Designing an antibody Fv against a DUF3622 domain-containing protein

The target, a DUF3622 domain-containing protein from Pseudomonadota: MSKTKKFSTQVLEDNGSWKAEIHRKVTAKTTTVSKAQDGFSTEQEAQDWAEAELQLFMKQLNERNKQRNQQRA

The starting binder, a pair of heavy-chain and light-chain variable domains: VH: QVQLVQSGAEVKKPGASVKVSCKASGYTFTDSYMHWVRQAPGQGLEWMGYILPKSGFASYHQNFKDRVTMTRDTSISTAYMELSRLRSDDTAVYYCARRVIYSSSGGTLQIWGQGTTVTVSS VL: DIVMSQSPSSLSASVGDRVTITCKSSQSLYLDDLKLDALAWYQQKPGKSPKLLIYWASKLESGVPDRFSGSGSGTDFTLTISSLQPEDFATYYCQQYYDGPTFGQGTKLEIK

The two are predicted to dock like this:
Amino acid sequence: MSKTKKFSTQVLEDNGSWKAEIHRKVTAKTTTVSKAQDGFSTEQEAQDWAEAELQLFMKQLNERNKQRNQQRA
Amino acid sequence: QVQLVQSGAEVKKPGASVKVSCKASGYTFTDSYMHWVRQAPGQGLEWMGYILPKSGFASYHQNFKDRVTMTRDTSISTAYMELSRLRSDDTAVYYCARRVIYSSSGGTLQIWGQGTTVTVSS
Amino acid sequence: DIVMSQSPSSLSASVGDRVTITCKSSQSLYLDDLKLDALAWYQQKPGKSPKLLIYWASKLESGVPDRFSGSGSGTDFTLTISSLQPEDFATYYCQQYYDGPTFGQGTKLEIK
């Protein structure tokens, strides 16, 4: 099994509106919702939001990794 | 360099509308959120909502959702906030503020416009 | 909404004093995924736009003097100025960015 991404996005339709979620993998079988937003008029709006928020999470992880690597050096 | 330049001061009568512009330069306009925050004289900061310029999606604070509209024109890198049915207690300085995604301080309001004074008086 | 309560509403202090301002949120601001608290501090001088000082509760924004520091976690946060300078007399706001942002009511720091 290849390692799966720790963070992923999901876009869901609910009665003519859309919701976006940022999911975190906790274990091989479990995920949790780290952040969500509803009230989007289109799927594309929800996807754009989800991508922006995922980039925030990934940026902060990268900054943590840089700090950790500098401390080990 | 990153800059947000807002439209000039406005004087309005109760019941009118105001539309404030915020022109962005020095970054890719569609790669950030634009927030709107107001400040009544002698008072604190009150968050009104945001727009995501890439899609045009806007999310409003409950106190404003019936009267505020946030829009943008990506061709001129400009965001707009329109507040309708103005009352005297809408007298405030209105700020646009960029929420930067690609930085260590991402999630914060790092870059602010100069503010637009809106005065509502009979 | 996440309610942000600052204390005190105002204070008077002298140059060289150590100043502490507190901020309390109505729910935890801790993002378990990032191991960070989504809390910022801003400084605002009269007639000026707010300026970011502190992000992630304790990290200093570039160009901010190191006499400013932030601490706390969960629901309780503190801004400290270790030795007050004349340019530090301003109003200070905490702000959560855990979800839809909200601000504390502000703390006005005045010359004694």

The site combines a helical stretch of the target, from Glu45 to Arg68, with strand residues including Phe7, Arg24, Gln37 and Phe40. Heavy-chain loops cover the acidic end around target Trp49 and reach along the helix, while light-chain loops meet target Arg24, Phe57, Gln60 and Arg64. Numbering is sequential along each chain and follows no antibody scheme. Nothing here is measured: every structure and effect on binding is a model's prediction. Each variant is compared with the baseline, the best design so far.

Does the heavy-chain p.Ser59Asp/p.Ile101Arg variant lose or gain affinity relative to the baseline? It is predicted to lose affinity. In the baseline, heavy-chain Ile101 in CDR-H3 rests against target Ala52, Gln55 and Leu56, while Ser59 in CDR-H2 only grazes target Gln37. The variant cannot be placed reliably. A charged arginine may suit that largely nonpolar patch poorly, but the aspartate could also contribute, and neither is kept.

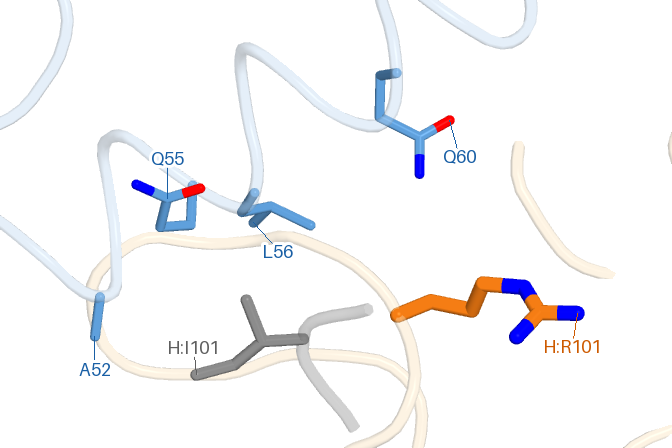
Heavy-chain p.Ile101Arg overlaid on the baseline pose, with the old side chain gray, the new one orange, and target Ala52, Gln55, Leu56 and Gln60 blue. In every panel, a dashed line is a polar contact in that particular model; the text counts only contacts that most of the models share.

Is binding preserved in the light-chain p.Lys59Ile variant? Yes, predicted binding is essentially preserved. This CDR-L2 lysine only brushes target Gln67, so there may be little to lose, although the isoleucine's placement is uncertain. The baseline keeps lysine.

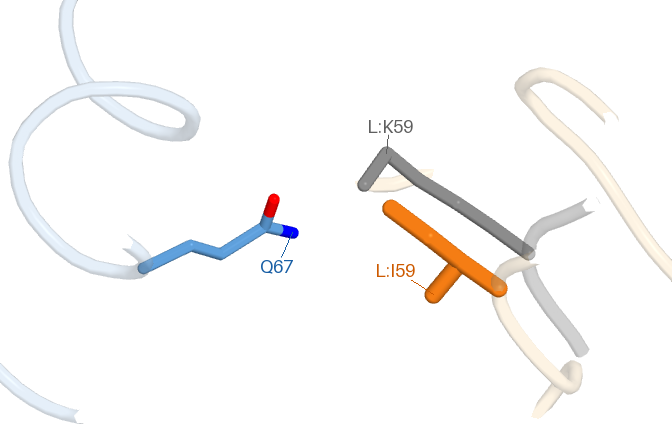
Light-chain p.Lys59Ile beside target Gln67.

Does heavy-chain p.Phe57Val/light-chain p.Leu34Ile reduce affinity for the target? Yes, computed affinity seems to decrease. Heavy-chain Phe57 in CDR-H2 lies against target Gln37, Phe40 and Glu45. Light-chain Leu34 in CDR-L1 contacts target Phe57, Gln60 and Leu61, with a backbone hydrogen bond to target Arg64. No dependable pose emerges for the variant. Both replacements branch close to the backbone and could spoil either fit, and both are dropped.

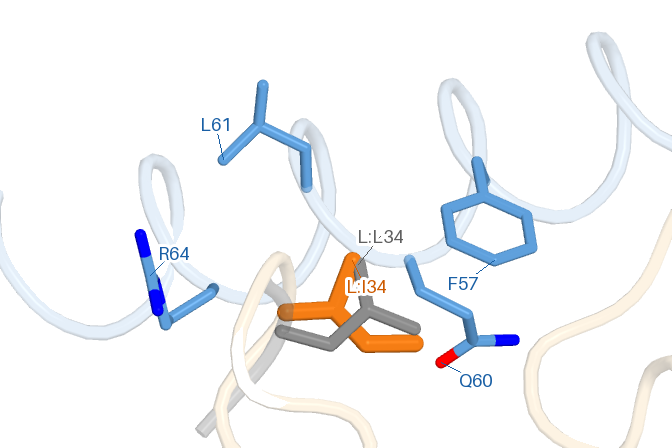
Light-chain p.Leu34Ile among target Phe57, Gln60, Leu61 and Arg64.

Were the binder to carry heavy-chain p.Ser104Ala, how would it fare? Likely better than the baseline, by prediction. Serine and alanine at this CDR-H3 position both touch target Glu63 and make a backbone hydrogen bond to target Gln60. The unchanged contacts do not explain the gain, though they suggest the hydroxyl is dispensable. Alanine is carried forward.

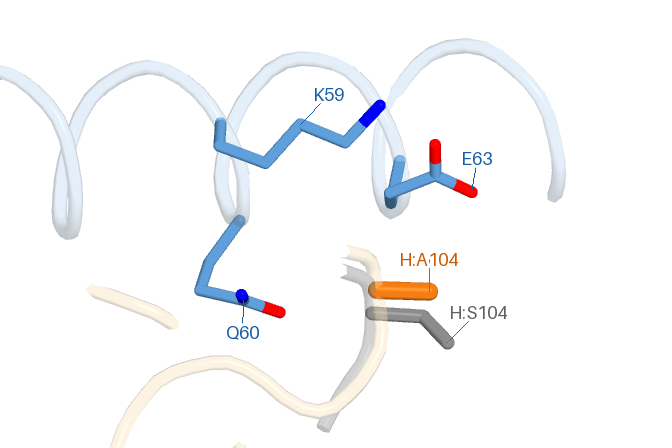
Heavy-chain p.Ser104Ala near target Lys59, Gln60 and Glu63.

Should heavy-chain p.Ser55Asp/light-chain p.Leu34Val be considered a gain-of-binding variant? No, it shows a large predicted loss. Heavy-chain Ser55 in CDR-H2 sits against target Glu45 and Asp48, where another carboxylate would plausibly be repelled. Valine also shortens the light-chain side chain that reaches target Phe57 and Gln60. The variant has no trustworthy pose, either substitution could be responsible, and the baseline stands.

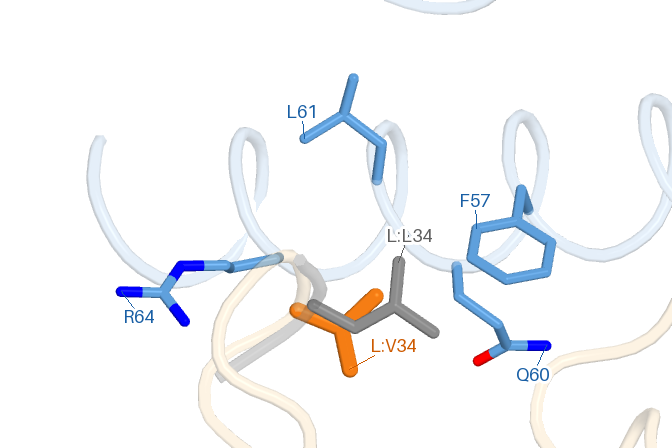
Light-chain p.Leu34Val overlaid on the baseline pose, with target Phe57, Gln60, Leu61 and Arg64.

Is the heavy-chain p.Ser103Arg/p.Ala104Arg variant a stronger or weaker binder than the baseline? Much weaker, in the prediction. Both small CDR-H3 residues make backbone hydrogen bonds to target Gln60, and the alanine also touches target Glu63. The new contacts cannot be assigned with confidence, but adjacent arginines may crowd a loop lying so close to the helix. Neither is adopted.

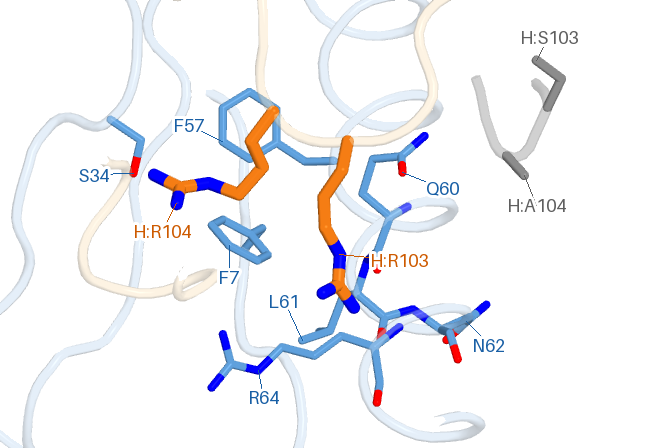
Heavy-chain p.Ser103Arg/p.Ala104Arg overlaid on the baseline pose, with target residues including Phe57, Gln60, Leu61 and Arg64.

Is affinity lost or gained with heavy-chain p.Arg99Gln/light-chain p.Asp33Glu? The model predicts a loss. Heavy-chain Arg99 in CDR-H3 forms a salt bridge with target Glu53, despite the like charge of target Lys35 nearby, whereas glutamine merely grazes target Leu56. In CDR-L1, the longer glutamate keeps the aspartate's contacts with target Phe7, Arg24 and Ser34, but gives up the Arg24 salt bridge and the packing against target Phe57. Light-chain Leu34 gains contact with target Leu61. Weaker charge pairing on either chain might account for the loss, and the baseline is unchanged.

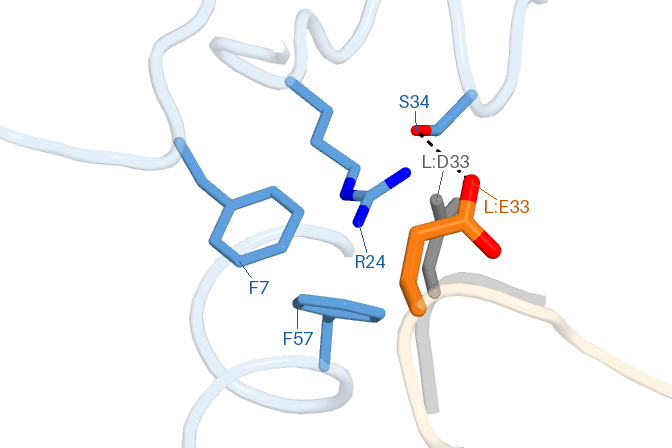
Light-chain p.Asp33Glu with target Phe7, Arg24, Ser34 and Phe57.

Is binding preserved in the heavy-chain p.Phe57Leu variant? No, predicted binding is greatly reduced. The phenylalanine spans target Gln37, Phe40 and Glu45, and with leucine the complex has no convincing arrangement. Because this lone substitution keeps the position hydrophobic, the ring's size and flat shape probably matter. Phenylalanine stays.

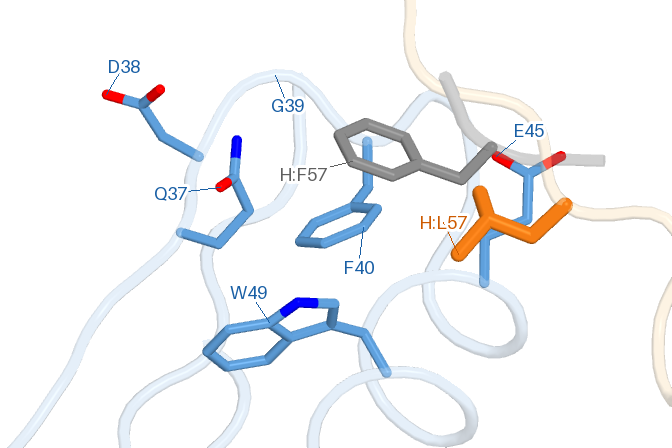
Heavy-chain p.Phe57Leu near target Gln37, Gly39, Phe40, Glu45 and Trp49.

Does heavy-chain p.Lys54Ala/p.Ser55Asp/p.Gly107Arg reduce affinity? Yes, modelled affinity seems to fall sharply. In CDR-H2, Lys54 forms a salt bridge with target Asp48, and Ser55 touches target Glu45 and Asp48. Gly107 in CDR-H3 hardly reaches target Leu56. The variant's pose is unresolved. Removing a positive charge and adding a negative one beside an acidic patch looks unfavorable, though replacing glycine could also disturb CDR-H3. None is retained.

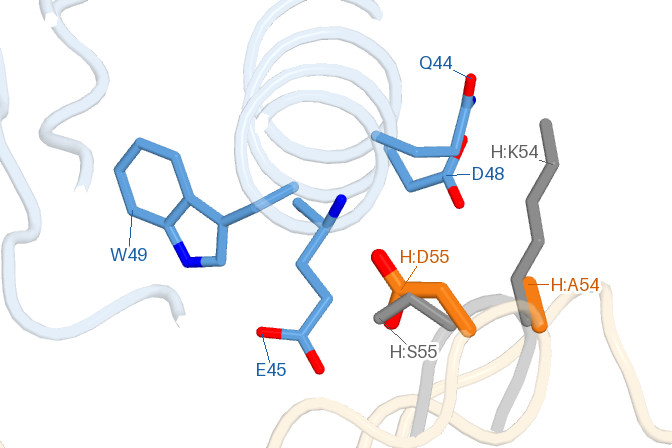
Heavy-chain p.Lys54Ala/p.Ser55Asp overlaid on the baseline pose, with target Gln44, Glu45, Asp48 and Trp49.

Were the binder to carry heavy-chain p.Tyr50Trp/light-chain p.Lys35Asp, how would it fare? It is expected to do better than the baseline. Heavy-chain Tyr50 in CDR-H2 hydrogen-bonds to target Gln37 and Trp49, while tryptophan instead presses against Trp49. Heavy-chain Tyr33 gains a hydrogen bond to target Trp49, and heavy-chain Phe57 extends to target Gly39. In CDR-L1, a lysine lying against target Arg64 becomes an aspartate that scarcely touches it. Broader aromatic packing, relief of like charges, or both may help, and both substitutions join the baseline.

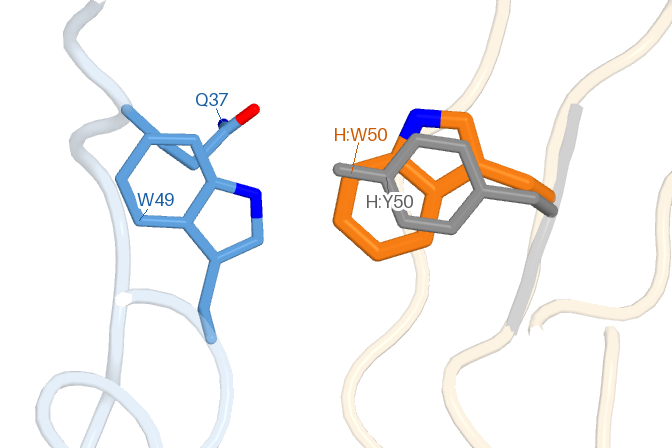
Heavy-chain p.Tyr50Trp beside target Gln37 and Trp49.

Should heavy-chain p.Ile101Thr/light-chain p.Leu34Asp count as a gain-of-binding variant? No, computed binding drops steeply. Heavy-chain Ile101 rests on target Ala52 and Gln55, and light-chain Leu34 on target Phe57 and Gln60. No reliable pose shows what replaces these contacts. Making both side chains polar probably sacrifices hydrophobic packing, though their separate costs are unknown. The pair is discarded.

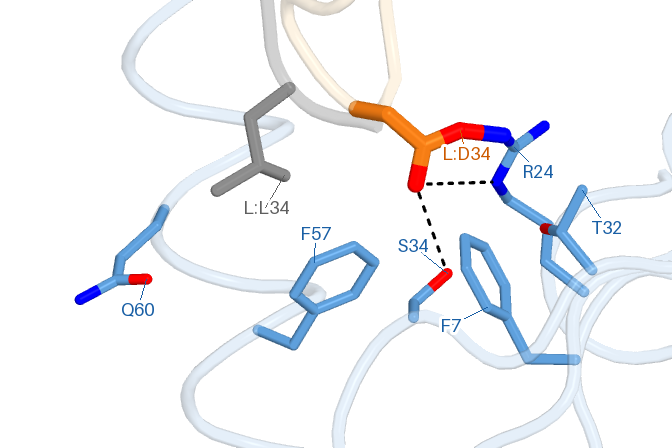
Light-chain p.Leu34Asp with target residues including Phe7, Arg24, Phe57 and Gln60.

Is the heavy-chain p.Ser105Ala/light-chain p.Tyr30Phe variant a stronger or weaker binder? Stronger, according to the model. Each substitution removes a hydroxyl, in CDR-H3 and CDR-L1 respectively, and neither position steadily contacts the target before or after. Elsewhere, heavy-chain Tyr33 loses its hydrogen bond to target Trp49, heavy-chain Tyr102 its packing against target Lys59, and light-chain Asp33 its packing against target Ser34. The contacts leave the gain unexplained. Both substitutions are carried forward.

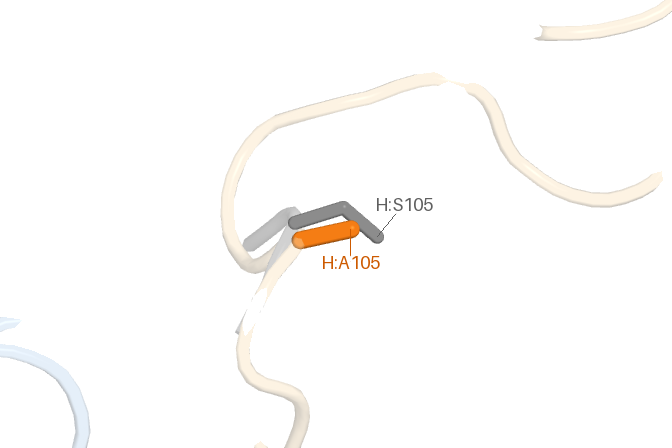
Heavy-chain p.Ser105Ala, with no target residue near enough to draw.

Does the heavy-chain p.Trp50Val variant lose or gain affinity? It loses a great deal of predicted affinity. The tryptophan now lies against target Gln37 and Trp49, while valine makes no lasting contact. Light-chain Leu34 picks up target Leu61, apparently without compensating. Valine is probably too short to span the gap that an aromatic ring fills, and tryptophan remains.

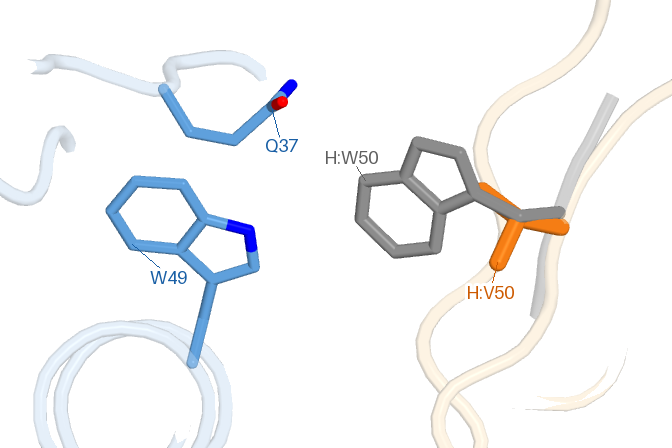
Heavy-chain p.Trp50Val beside target Gln37 and Trp49.

Is binding preserved with light-chain p.Asp33Glu alone? Yes, modelled binding is about the same. Glutamate lacks the aspartate's salt bridge to target Arg24 and hydrogen bond to target Ser34, yet rests against both residues and target Phe7. This tolerance points to heavy-chain p.Arg99Gln as the likelier cause of the earlier paired loss, although the baseline has since changed. Aspartate is kept.

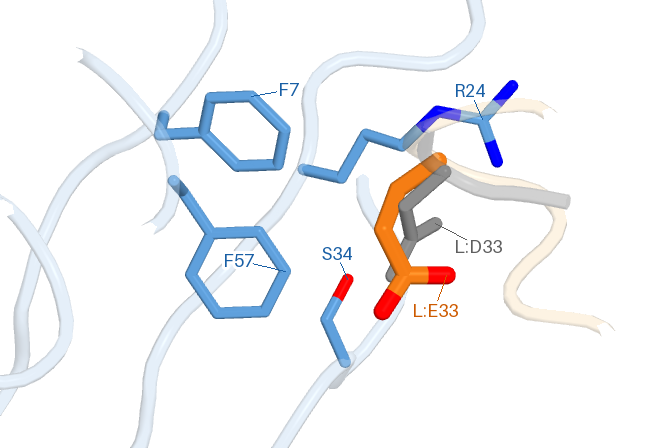
Light-chain p.Asp33Glu among target Phe7, Arg24, Ser34 and Phe57.

Does heavy-chain p.Val100Pro/light-chain p.Leu31Asp reduce affinity? No, predicted affinity seems steady. Valine and proline in CDR-H3 both just skim target Leu56, and the CDR-L1 position has no stable contact either way. Heavy-chain Ala104 loses its backbone hydrogen bond to target Gln60, while light-chain Leu34 gains target Leu61 and heavy-chain Arg99 is no longer close to target Lys35. These shifts may cancel, and the baseline stays as it is.

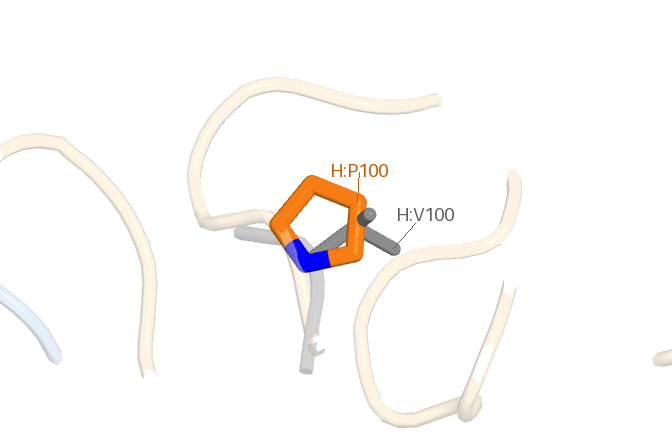
Heavy-chain p.Val100Pro, with no target residue close enough to show.

Were the binder to carry heavy-chain p.Trp50Lys/p.Phe57Asn/p.Ala104His, how would it fare? Likely far worse, the model suggests. The baseline's aromatic pair covers target Gln37, Gly39, Phe40, Glu45 and Trp49, while the alanine meets target Gln60 and Glu63. The variant cannot be positioned with confidence. The result fits the losses seen when either ring alone gives way to an aliphatic side chain, leaving the histidine's effect unknown. None is kept.

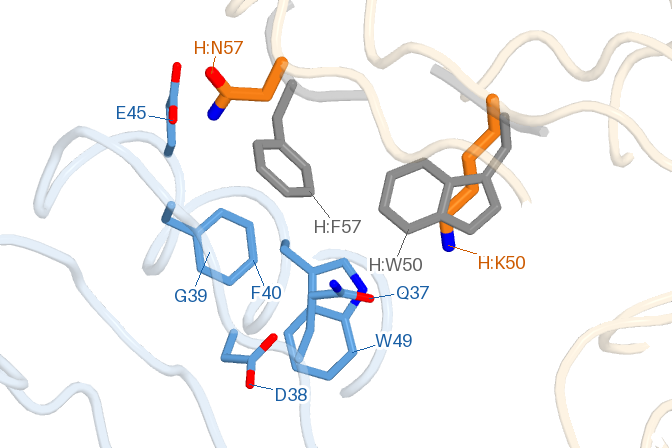
Heavy-chain p.Trp50Lys/p.Phe57Asn overlaid on the baseline pose, with target Gln37, Gly39, Phe40, Glu45 and Trp49.

Should heavy-chain p.Arg99Lys/light-chain p.Leu31Asp/light-chain p.Tyr98Ser be considered a gain-of-binding variant? Yes, it gains predicted binding. Lysine only brushes target Glu53 and Leu56, giving up the arginine's salt bridge to Glu53 but also its closeness to target Lys35. The light-chain positions, in CDR-L1 and CDR-L3, make no steady contact before or after.

Elsewhere, heavy-chain Lys54 gains a salt bridge to target Glu51, and light-chain Leu34 reaches target Leu61. Target Gln60 takes a backbone hydrogen bond from heavy-chain Gly106 in place of its bonds to heavy-chain Ser103 and Ala104 and light-chain Trp56. Reduced repulsion or this wider resettling may help, but no single substitution can be credited. All three enter the baseline.

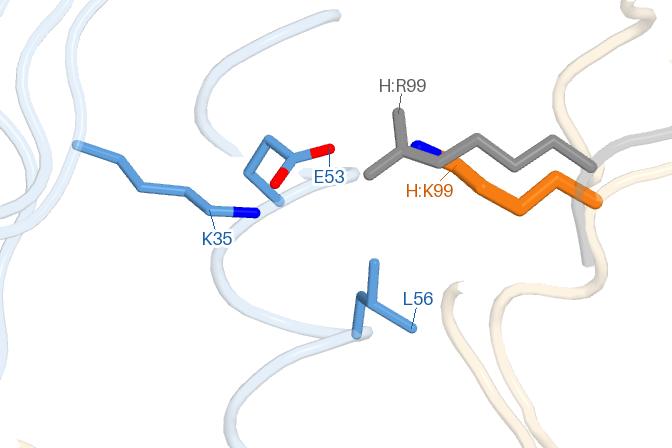
Heavy-chain p.Arg99Lys near target Lys35, Glu53 and Leu56.

Is the heavy-chain p.Phe57Arg/light-chain p.Asp35Asn variant a stronger or weaker binder? It is predicted to be far weaker. Heavy-chain Phe57 covers target Gln37, Gly39, Phe40 and Glu45, and light-chain Asp35 now forms a salt bridge with target Arg64. The variant yields no credible pose. Losing the ring is a plausible cause, and neutralizing the aspartate may add to it. Neither substitution is adopted.

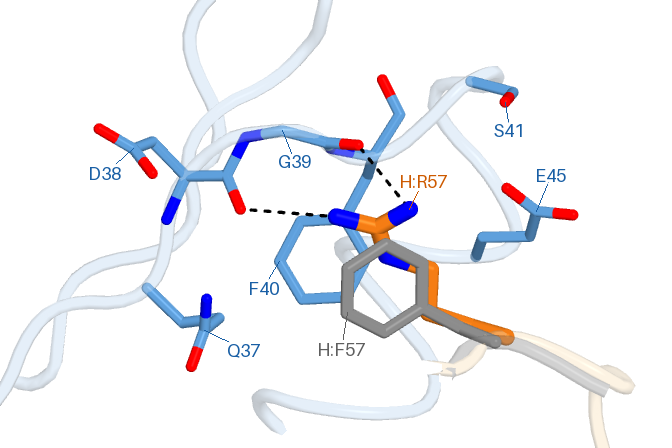
Heavy-chain p.Phe57Arg with target Gln37, Gly39, Phe40, Ser41 and Glu45.

The best design overall carries heavy-chain p.Tyr50Trp/p.Arg99Lys/p.Ser104Ala/p.Ser105Ala and light-chain p.Tyr30Phe/p.Leu31Asp/p.Lys35Asp/p.Tyr98Ser. It is predicted to bind far better than the starting binder, with moderate confidence in the modelled interface.

Its sequence: VH: QVQLVQSGAEVKKPGASVKVSCKASGYTFTDSYMHWVRQAPGQGLEWMGWILPKSGFASYHQNFKDRVTMTRDTSISTAYMELSRLRSDDTAVYYCARKVIYSAAGGTLQIWGQGTTVTVSS VL: DIVMSQSPSSLSASVGDRVTITCKSSQSLFDDDLDLDALAWYQQKPGKSPKLLIYWASKLESGVPDRFSGSGSGTDFTLTISSLQPEDFATYYCQQYSDGPTFGQGTKLEIK

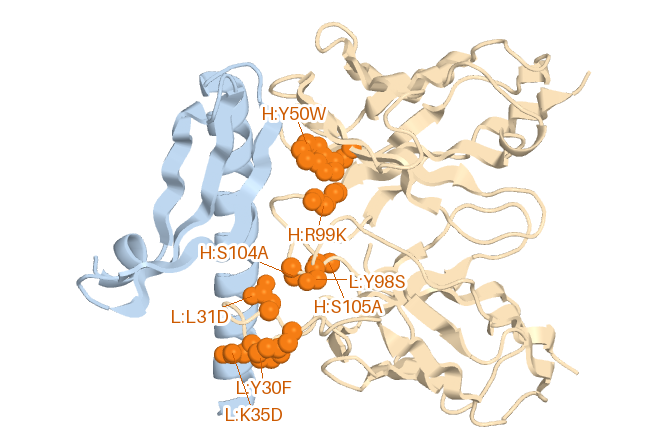
The whole final complex, with the target pale blue, the binder pale orange, and side chains that differ from the start as orange spheres.

Against this target, the predictions most clearly favor aromatic side chains in CDR-H2: tryptophan at heavy-chain position 50 against target Trp49, and phenylalanine at heavy-chain position 57 over target Gln37, Gly39 and Phe40. On evidence from combined substitutions only, they also favor hydrophobic heavy-chain Ile101 and light-chain Leu34 along the helix. The CDR-H3 stretch near target Gln60 and Glu63 does best with small residues, particularly alanine at heavy-chain position 104.

The favored charges broadly complement the site. Heavy-chain Lys54 and neutral Ser55 face the acidic end, while acidic light-chain residues 33 and 35 face target Arg24 and Arg64, with aspartate or glutamate serving at 33. Lysine at heavy-chain position 99 accompanies the best result, even without a salt bridge. The predictions argue against giving up either CDR-H2 ring, placing aspartate beside target Glu45 and Asp48, crowding CDR-H3 with extra arginines, or making the hydrophobic contacts on the helix polar.